The target is UPF0235 protein DD624_06065.

Target sequence: MSLSNPCKFFAAADGGVKLFVRLSPKAKREGVEGVYTDPDGSERLKIAVNAPPVDGKANEALIKMLAKQLKTAKSSITLIAGATDRAKTLLIEGDVETIVKKLEELP

Starting binder sequence: SEQQLYEYIFYQLYKYYRRIIRNFLKYLAASGKYSERQIERIRHRLYKIARKIAKALAKAIVKAIAAQ

This is the structural model for those sequences.
Amino acid sequence: MSLSNPCKFFAAADGGVKLFVRLSPKAKREGVEGVYTDPDGSERLKIAVNAPPVDGKANEALIKMLAKQLKTAKSSITLIAGATDRAKTLLIEGDVETIVKKLEELP
Amino acid sequence: SEQQLYEYIFYQLYKYYRRIIRNFLKYLAASGKYSERQIERIRHRLYKIARKIAKALAKAIVKAIAAQ
């Protein structure tokens, strides 16, 4: 039995949680902007960062902001898909229930 | 794309390495010789190493496939 809902912006993984993000680079204000729903019904957490979408700068800003929001180390967050796309998947390492509770509070 | 293949291979390798590391850390925790904080510090260091190795190996595998 899967602990994740494919329509939610996160899914349980071994030793952590996958987070599905839609990144908005070059934003004036950084932060969580709510839940974005793709045309196929998939959900992504919409996140704005100030950094430009070049040379991994937006990706670094995303990880930094998420680490701050989740009160966890940057090293516990790994970009695992979408390095050159706005649609990104990150692995957040740690206790699944704790991470899920924090993620549900972000929107 | 070649980037998507790299990302797939990287994550599979990193998942595998994390499983091995986690089992080792359970062994260390069961010994009673390490605090929870000490285990967590070891985990972060080993995961960092695993990421570096997984990235290097994923790149090499993609390169080997491209040479076909």
């Amino acid at each position: 039995m899967s602990l994740s809902n494919p329509c939610k912006f996160f899914a349980a993984a071994d030793g952590g949680v996958k987070l599905f993000v839609r990144l908005s680079p070059k934003a004036k204000r950084e932060g969580v902007e709510g839940v974005y729903t793709d045309p196929d019904g998939s959900e992504r957490l919409k996140i704005a960062v100030n950094a430009p979408p070049v040379d991994g700068k937006a990706n670094e800003a995303l990880i930094k902001m998420l680490a701050k929001q989740l009160k966890t180390a940057k090293s516990s967050i790994t970009l695992i898909a979408g390095a050159t796309d706005r649609a990104k998947t990150l692995l957040i390492e740690g206790d699944v229930e704790t991470i899920v509770k924090k993620l549900e509070e972000l929107p | 794309s070649e980037q998507q293949l790299y990302e797939y291979i990287f994550y599979q390798l990193y998942k595998y390495y994390r499983r091995i590391i986690r089992n080792f850390l359970k062994y260390l925790a069961a010994s009673g010789k390490y605090s929870e904080r000490q285990i967590e510090r070891i985990r972060h260091r080993l995961y960092k190493i695993a990421r570096k190795i997984a990235k290097a190996l994923a790149k090499a595998i993609v390169k080997a496939i491209a040479a076909q």

All structures and outcomes here come from computation, not measurement.

## Round 1: Y11T

Y11, on the binder's first helix, rests against target K18 and I80. With Y11T, the design is predicted to bind far more weakly, and no reliable pose emerges. Threonine is probably too short to replace the ring.

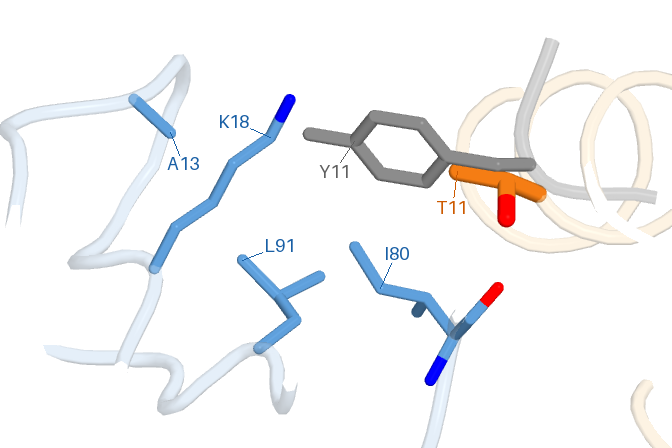
Y11T near target K18 and I80, with the old side chain gray, the new one orange and target residues blue. The close-ups each come from a single predicted structure, whose polar contacts are dashed; the text follows the consensus of the predictions, so the two can differ.

## Round 2: Y11L/Y14N

Y11L/Y14N replaces both Y11 and binder Y14, which touches target T78, L91 and E93 and hydrogen-bonds to E93. The pair is predicted to be strongly deleterious. The binding mode becomes uncertain; losing two rings may strip away much of the packing, but neither change can be blamed alone.

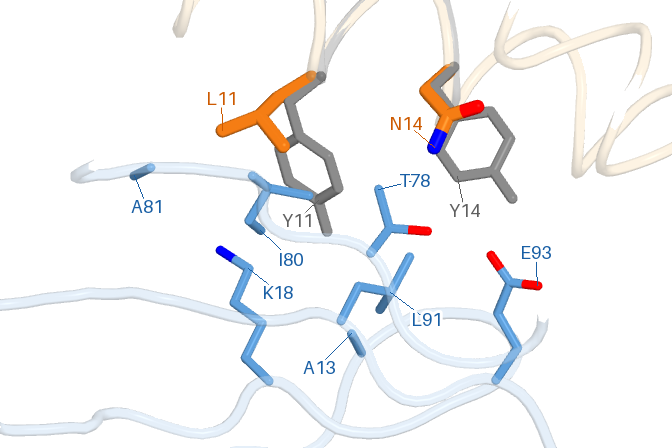
Y11L/Y14N overlaid on the incumbent's pose, with target K18, T78, I80, L91 and E93.

## Round 3: Y11F

Y11F removes only the hydroxyl from the ring lying against target K18 and I80. The variant is inferior by the score, though less severely than Y11T. It cannot be placed reliably, but the comparison suggests that both ring and hydroxyl contribute.

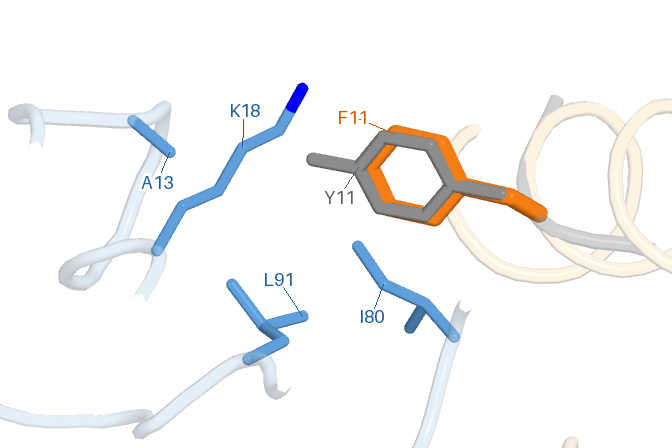
Y11F beside target A13, K18, I80 and L91.

## Round 4: E7F/Y11R/H44L

Besides Y11, E7F/Y11R/H44L alters binder E7, which touches target A81 and hydrogen-bonds to the G82 and A83 backbone, and second-helix H44, which hydrogen-bonds to target S75. Predicted binding is much weaker. No dependable pose is found, although neither phenylalanine nor leucine could supply the former side-chain hydrogen bonds.

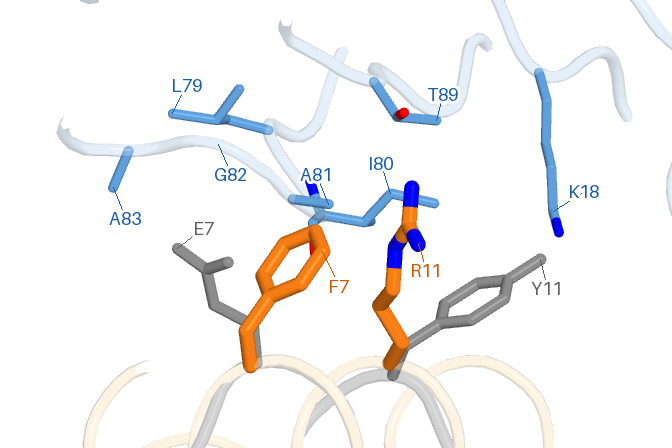
E7F and Y11R overlaid on the incumbent's pose, near target K18 and L79 through A83.

## Round 5: E7K/F10W

E7K/F10W reverses the charge facing the target's G82–A83 loop and enlarges binder F10, which lies against target T78. By the score, the result is far inferior. Its contacts are unresolved; lysine may suit a backbone site that favors an acid poorly, or tryptophan may be too bulky.

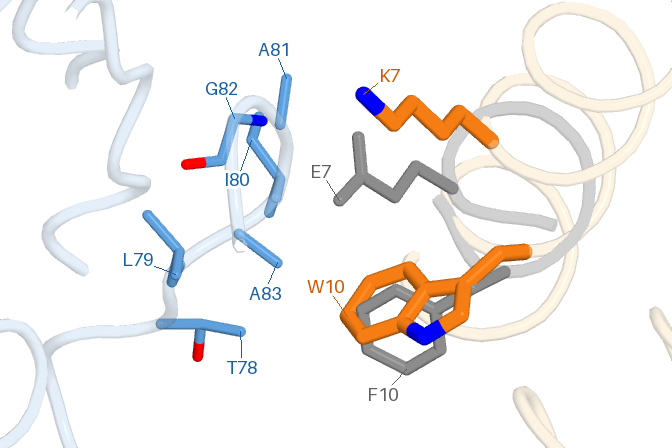
E7K/F10W beside target T78 through A83.

## Round 6: E7D/K26E

E7D/K26E shortens the acid at that loop and reverses the charge of binder K26, which has no stable target contact. The variant is predicted to bind more weakly. Without a trustworthy pose or either change tested alone, the cause stays open.

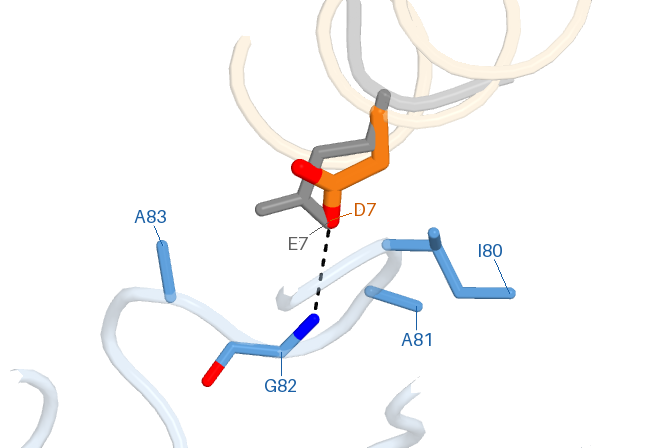
E7D beside target I80, A81, G82 and A83.

## Round 7: Y14M/H44R/Y47K

Y14M/H44R/Y47K replaces the histidine bonded to target S75 and two tyrosines that touch target E93. This combination is predicted to be highly deleterious. The model settles on no clear arrangement, and losing the Y14 ring and hydroxyl is only one possible reason.

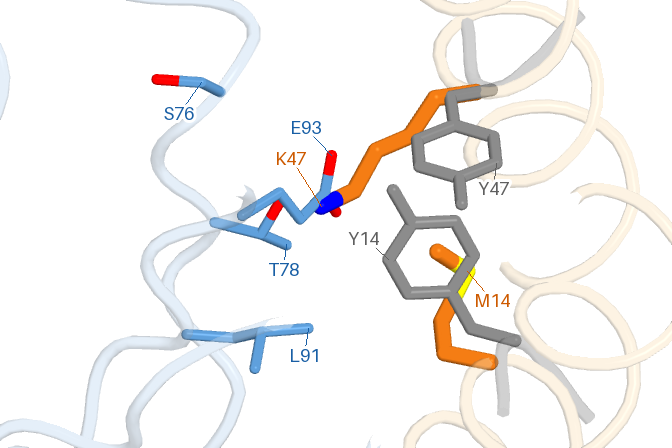
Y14M and Y47K overlaid on the incumbent's pose, with target S76, T78, L91 and E93.

## Round 8: F10W/Y11K/R51Q

F10W/Y11K/R51Q changes the rings touching target T78, K18 and I80, along with binder R51, which contacts target T78 and hydrogen-bonds to the S75 backbone. Far weaker binding is predicted, so the starting design remains the incumbent. The pose is uncertain, but rounds 1 and 3 make the loss of Y11 a plausible contributor.

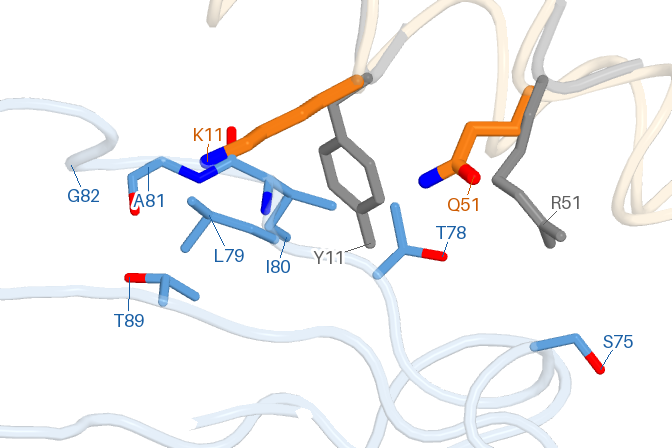
Y11K and R51Q overlaid on the incumbent's pose, near target S75, T78 and I80.

## Round 9: R51K

R51K keeps a positive charge where the binder's second helix meets target T78 and the S75 backbone. This design is predicted to bind more tightly and becomes the incumbent. Lysine preserves both contacts and adds a hydrogen bond to T78, perhaps because its compact tip fits better. That apparently outweighs two losses: binder R18 leaves target L91, and binder H44 loses its bond to S75.

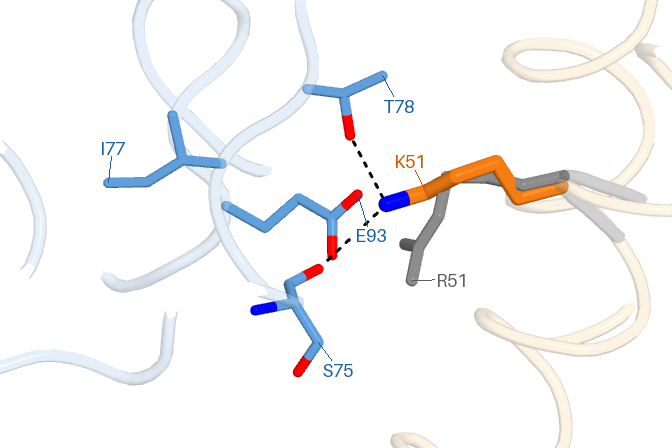
R51K among target S75, I77, T78 and E93.

## Round 10: Y11V

Y11V substitutes a small hydrophobic residue for the tyrosine against target K18 and I80. The variant is far inferior to the new incumbent by the score. It has no reliable pose. Like threonine, valine is short and β-branched, so it may compromise both packing and the helix.

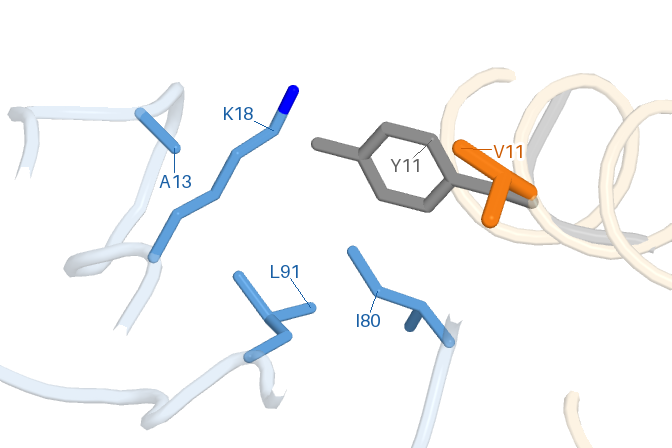
Y11V overlaid on the incumbent's pose, near target K18 and I80.

## Round 11: E7D/K15E/Y47R

E7D/K15E/Y47R alters three binder residues: E7 at the target loop, K15 with no lasting contact, and Y47 against target E93. The set is predicted to be beneficial, and all three changes carry forward.

Binder R47 forms a salt bridge with target E93 and also touches S75 and S76. Binder D7 keeps target A81 and the G82 backbone bond, but not the bond to A83. Binder E15 lies near the like-charged target D14, which loses a salt bridge to binder R19. Elsewhere on the binder, F10 reaches target I80, while R18 and H44 recover the contacts lost in round 9. The new charge pair is an attractive explanation, but no variant isolates it. E7D has now appeared in both a loss and a gain, so its own effect is unknown.

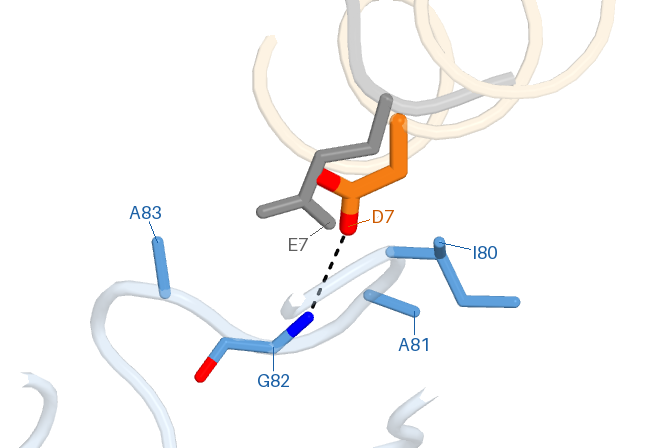
E7D next to target I80 through A83.

## Round 12: L25A

L25A trims a first-helix residue with no persistent target contact. The design is predicted to bind more weakly, and leucine stays. Alanine makes no stable contact either, while binder R47 trades packing against target S76 for a hydrogen bond. These contacts do not explain the decline; leucine may support the binder's own fold.

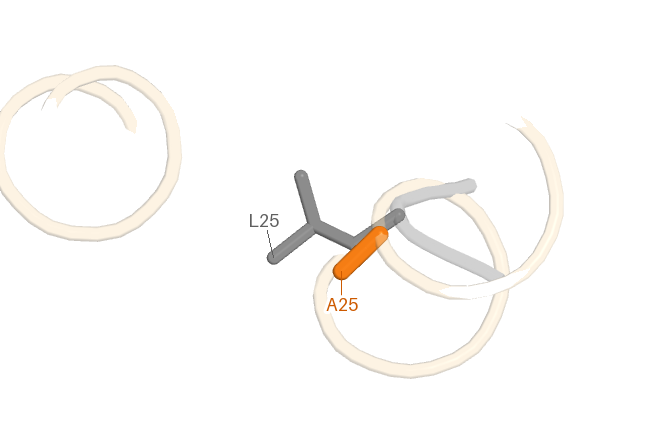
L25A, with no target residue near enough to be drawn.

## Round 13: K51E

K51E reverses the charge of a lysine that now hydrogen-bonds to target T78 and the backbone of S75 and I77. The change is predicted to be severely deleterious. Glutamate still touches T78 but makes none of those bonds, probably because it cannot donate hydrogen bonds to backbone carbonyls. Binder Y14 also loses target E93, and new bonds from binder Y14 and R47 to T78 evidently fail to compensate.

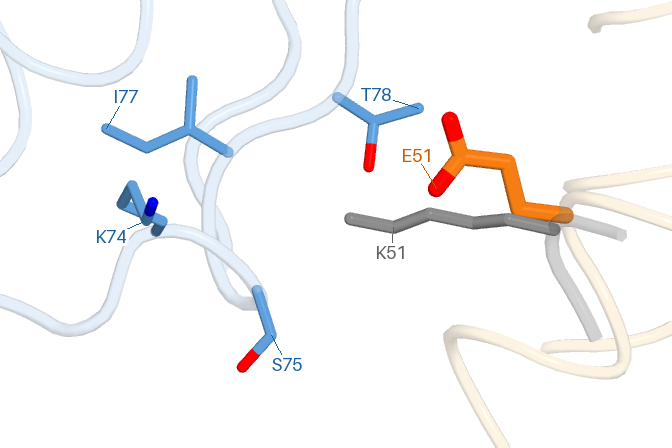
K51E beside target K74, S75, I77 and T78.

## Round 14: H44D/K48N

H44D/K48N replaces the histidine that touches and hydrogen-bonds to target S75, plus binder K48, which has no regular target partner. Superior by the score, this variant becomes the incumbent. Binder D44 keeps the hydrogen bond, and N48 only grazes S75. The contacts reveal little; reduced positive charge near target K74 might help, but the credit cannot be divided.

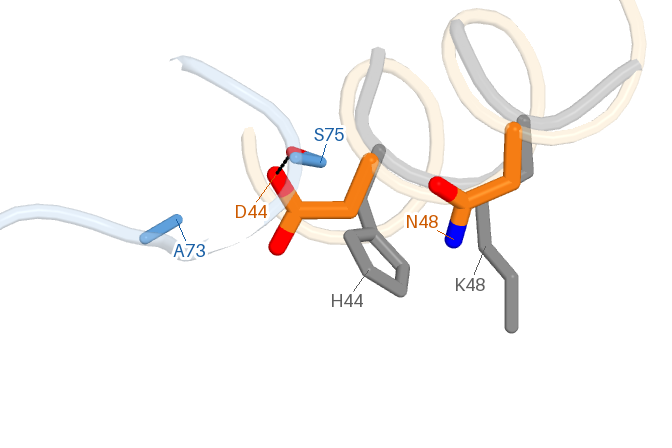
H44D/K48N near target A73 and S75.

## Round 15: D44E

D44E lengthens the acid bonded to target S75. The change is predicted to be neutral, and D44 is retained. Glutamate rests against target A73 and S75 without that hydrogen bond, while binder R47 gains one to S75. The gains and the loss may roughly cancel.

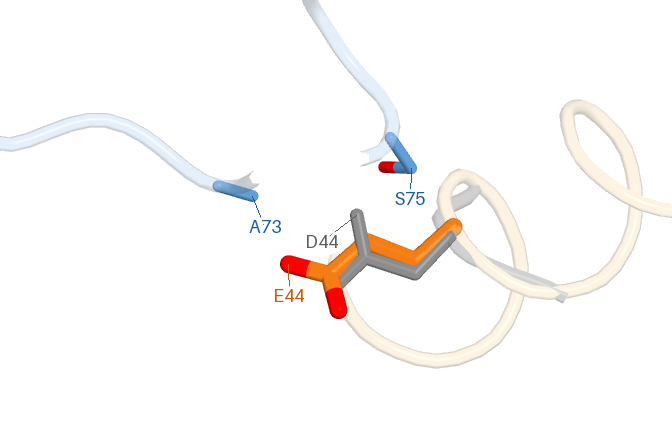
D44E near target A73 and S75.

## Round 16: D7F/R22W

In D7F/R22W, aromatic residues replace binder D7, which touches target A81 and bonds to the G82 backbone, and binder R22, which forms a salt bridge with target D14. Predicted binding weakens, and the incumbent stands. F7 lies against target L79, I80 and A81, W22 finds no stable partner, and binder Q3 gains a bond to the target T84 backbone. The new contacts seem not to repay the two lost polar interactions.

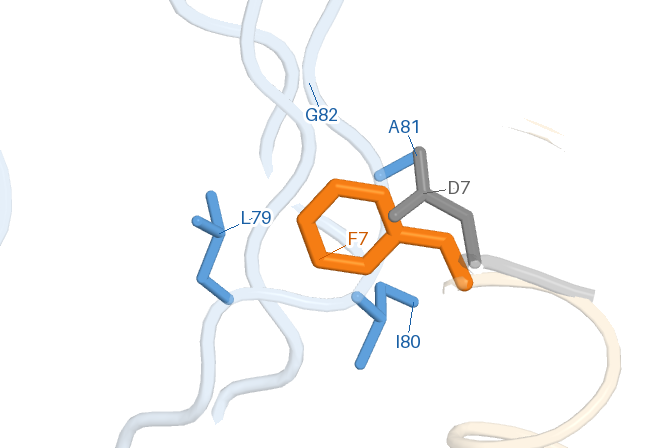
D7F beside target L79, I80, A81 and G82.

## The resulting design

The best design is that of round 14, E7D/K15E/H44D/Y47R/K48N/R51K, which is predicted to bind far more tightly than the start.

Final binder sequence: SEQQLYDYIFYQLYEYYRRIIRNFLKYLAASGKYSERQIERIRDRLRNIAKKIAKALAKAIVKAIAAQ

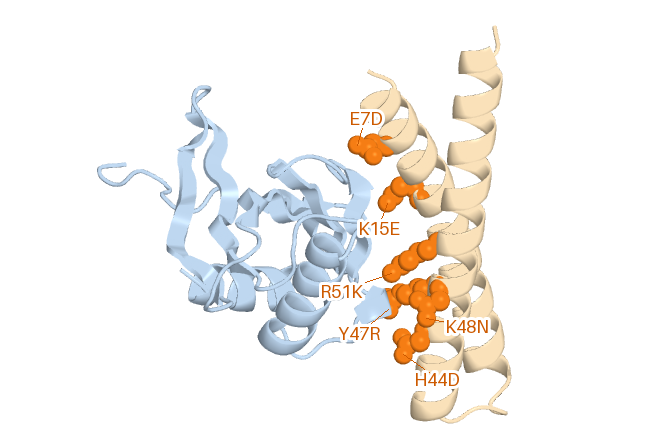
The final complex, with the target pale blue, the binder pale orange and side chains that differ from the start as orange spheres.

On the binder's first helix, the predictions favor an aromatic patch of F10, Y11 and Y14 over the target's strand residues K18, T78, I80, L91 and E93. The case for Y11 is strongest, since F10 and Y14 are changed only in combinations. Around this patch, the favored design has an acid at position 7 for the target G82 backbone, and arginines at 18 and 22 for target E93 and D14.

On the second helix, the predictions favor lysine at 51, donating hydrogen bonds to target T78 and the nearby backbone. Arginine at 47 facing target E93, and either acid at 44 facing S75, also fit, although their gains come in groups of changes. The predictions argue against replacing Y11, even with phenylalanine, placing glutamate at 51, or trimming L25 to alanine, and more tentatively against exchanging the flanking polar contacts for hydrophobic bulk.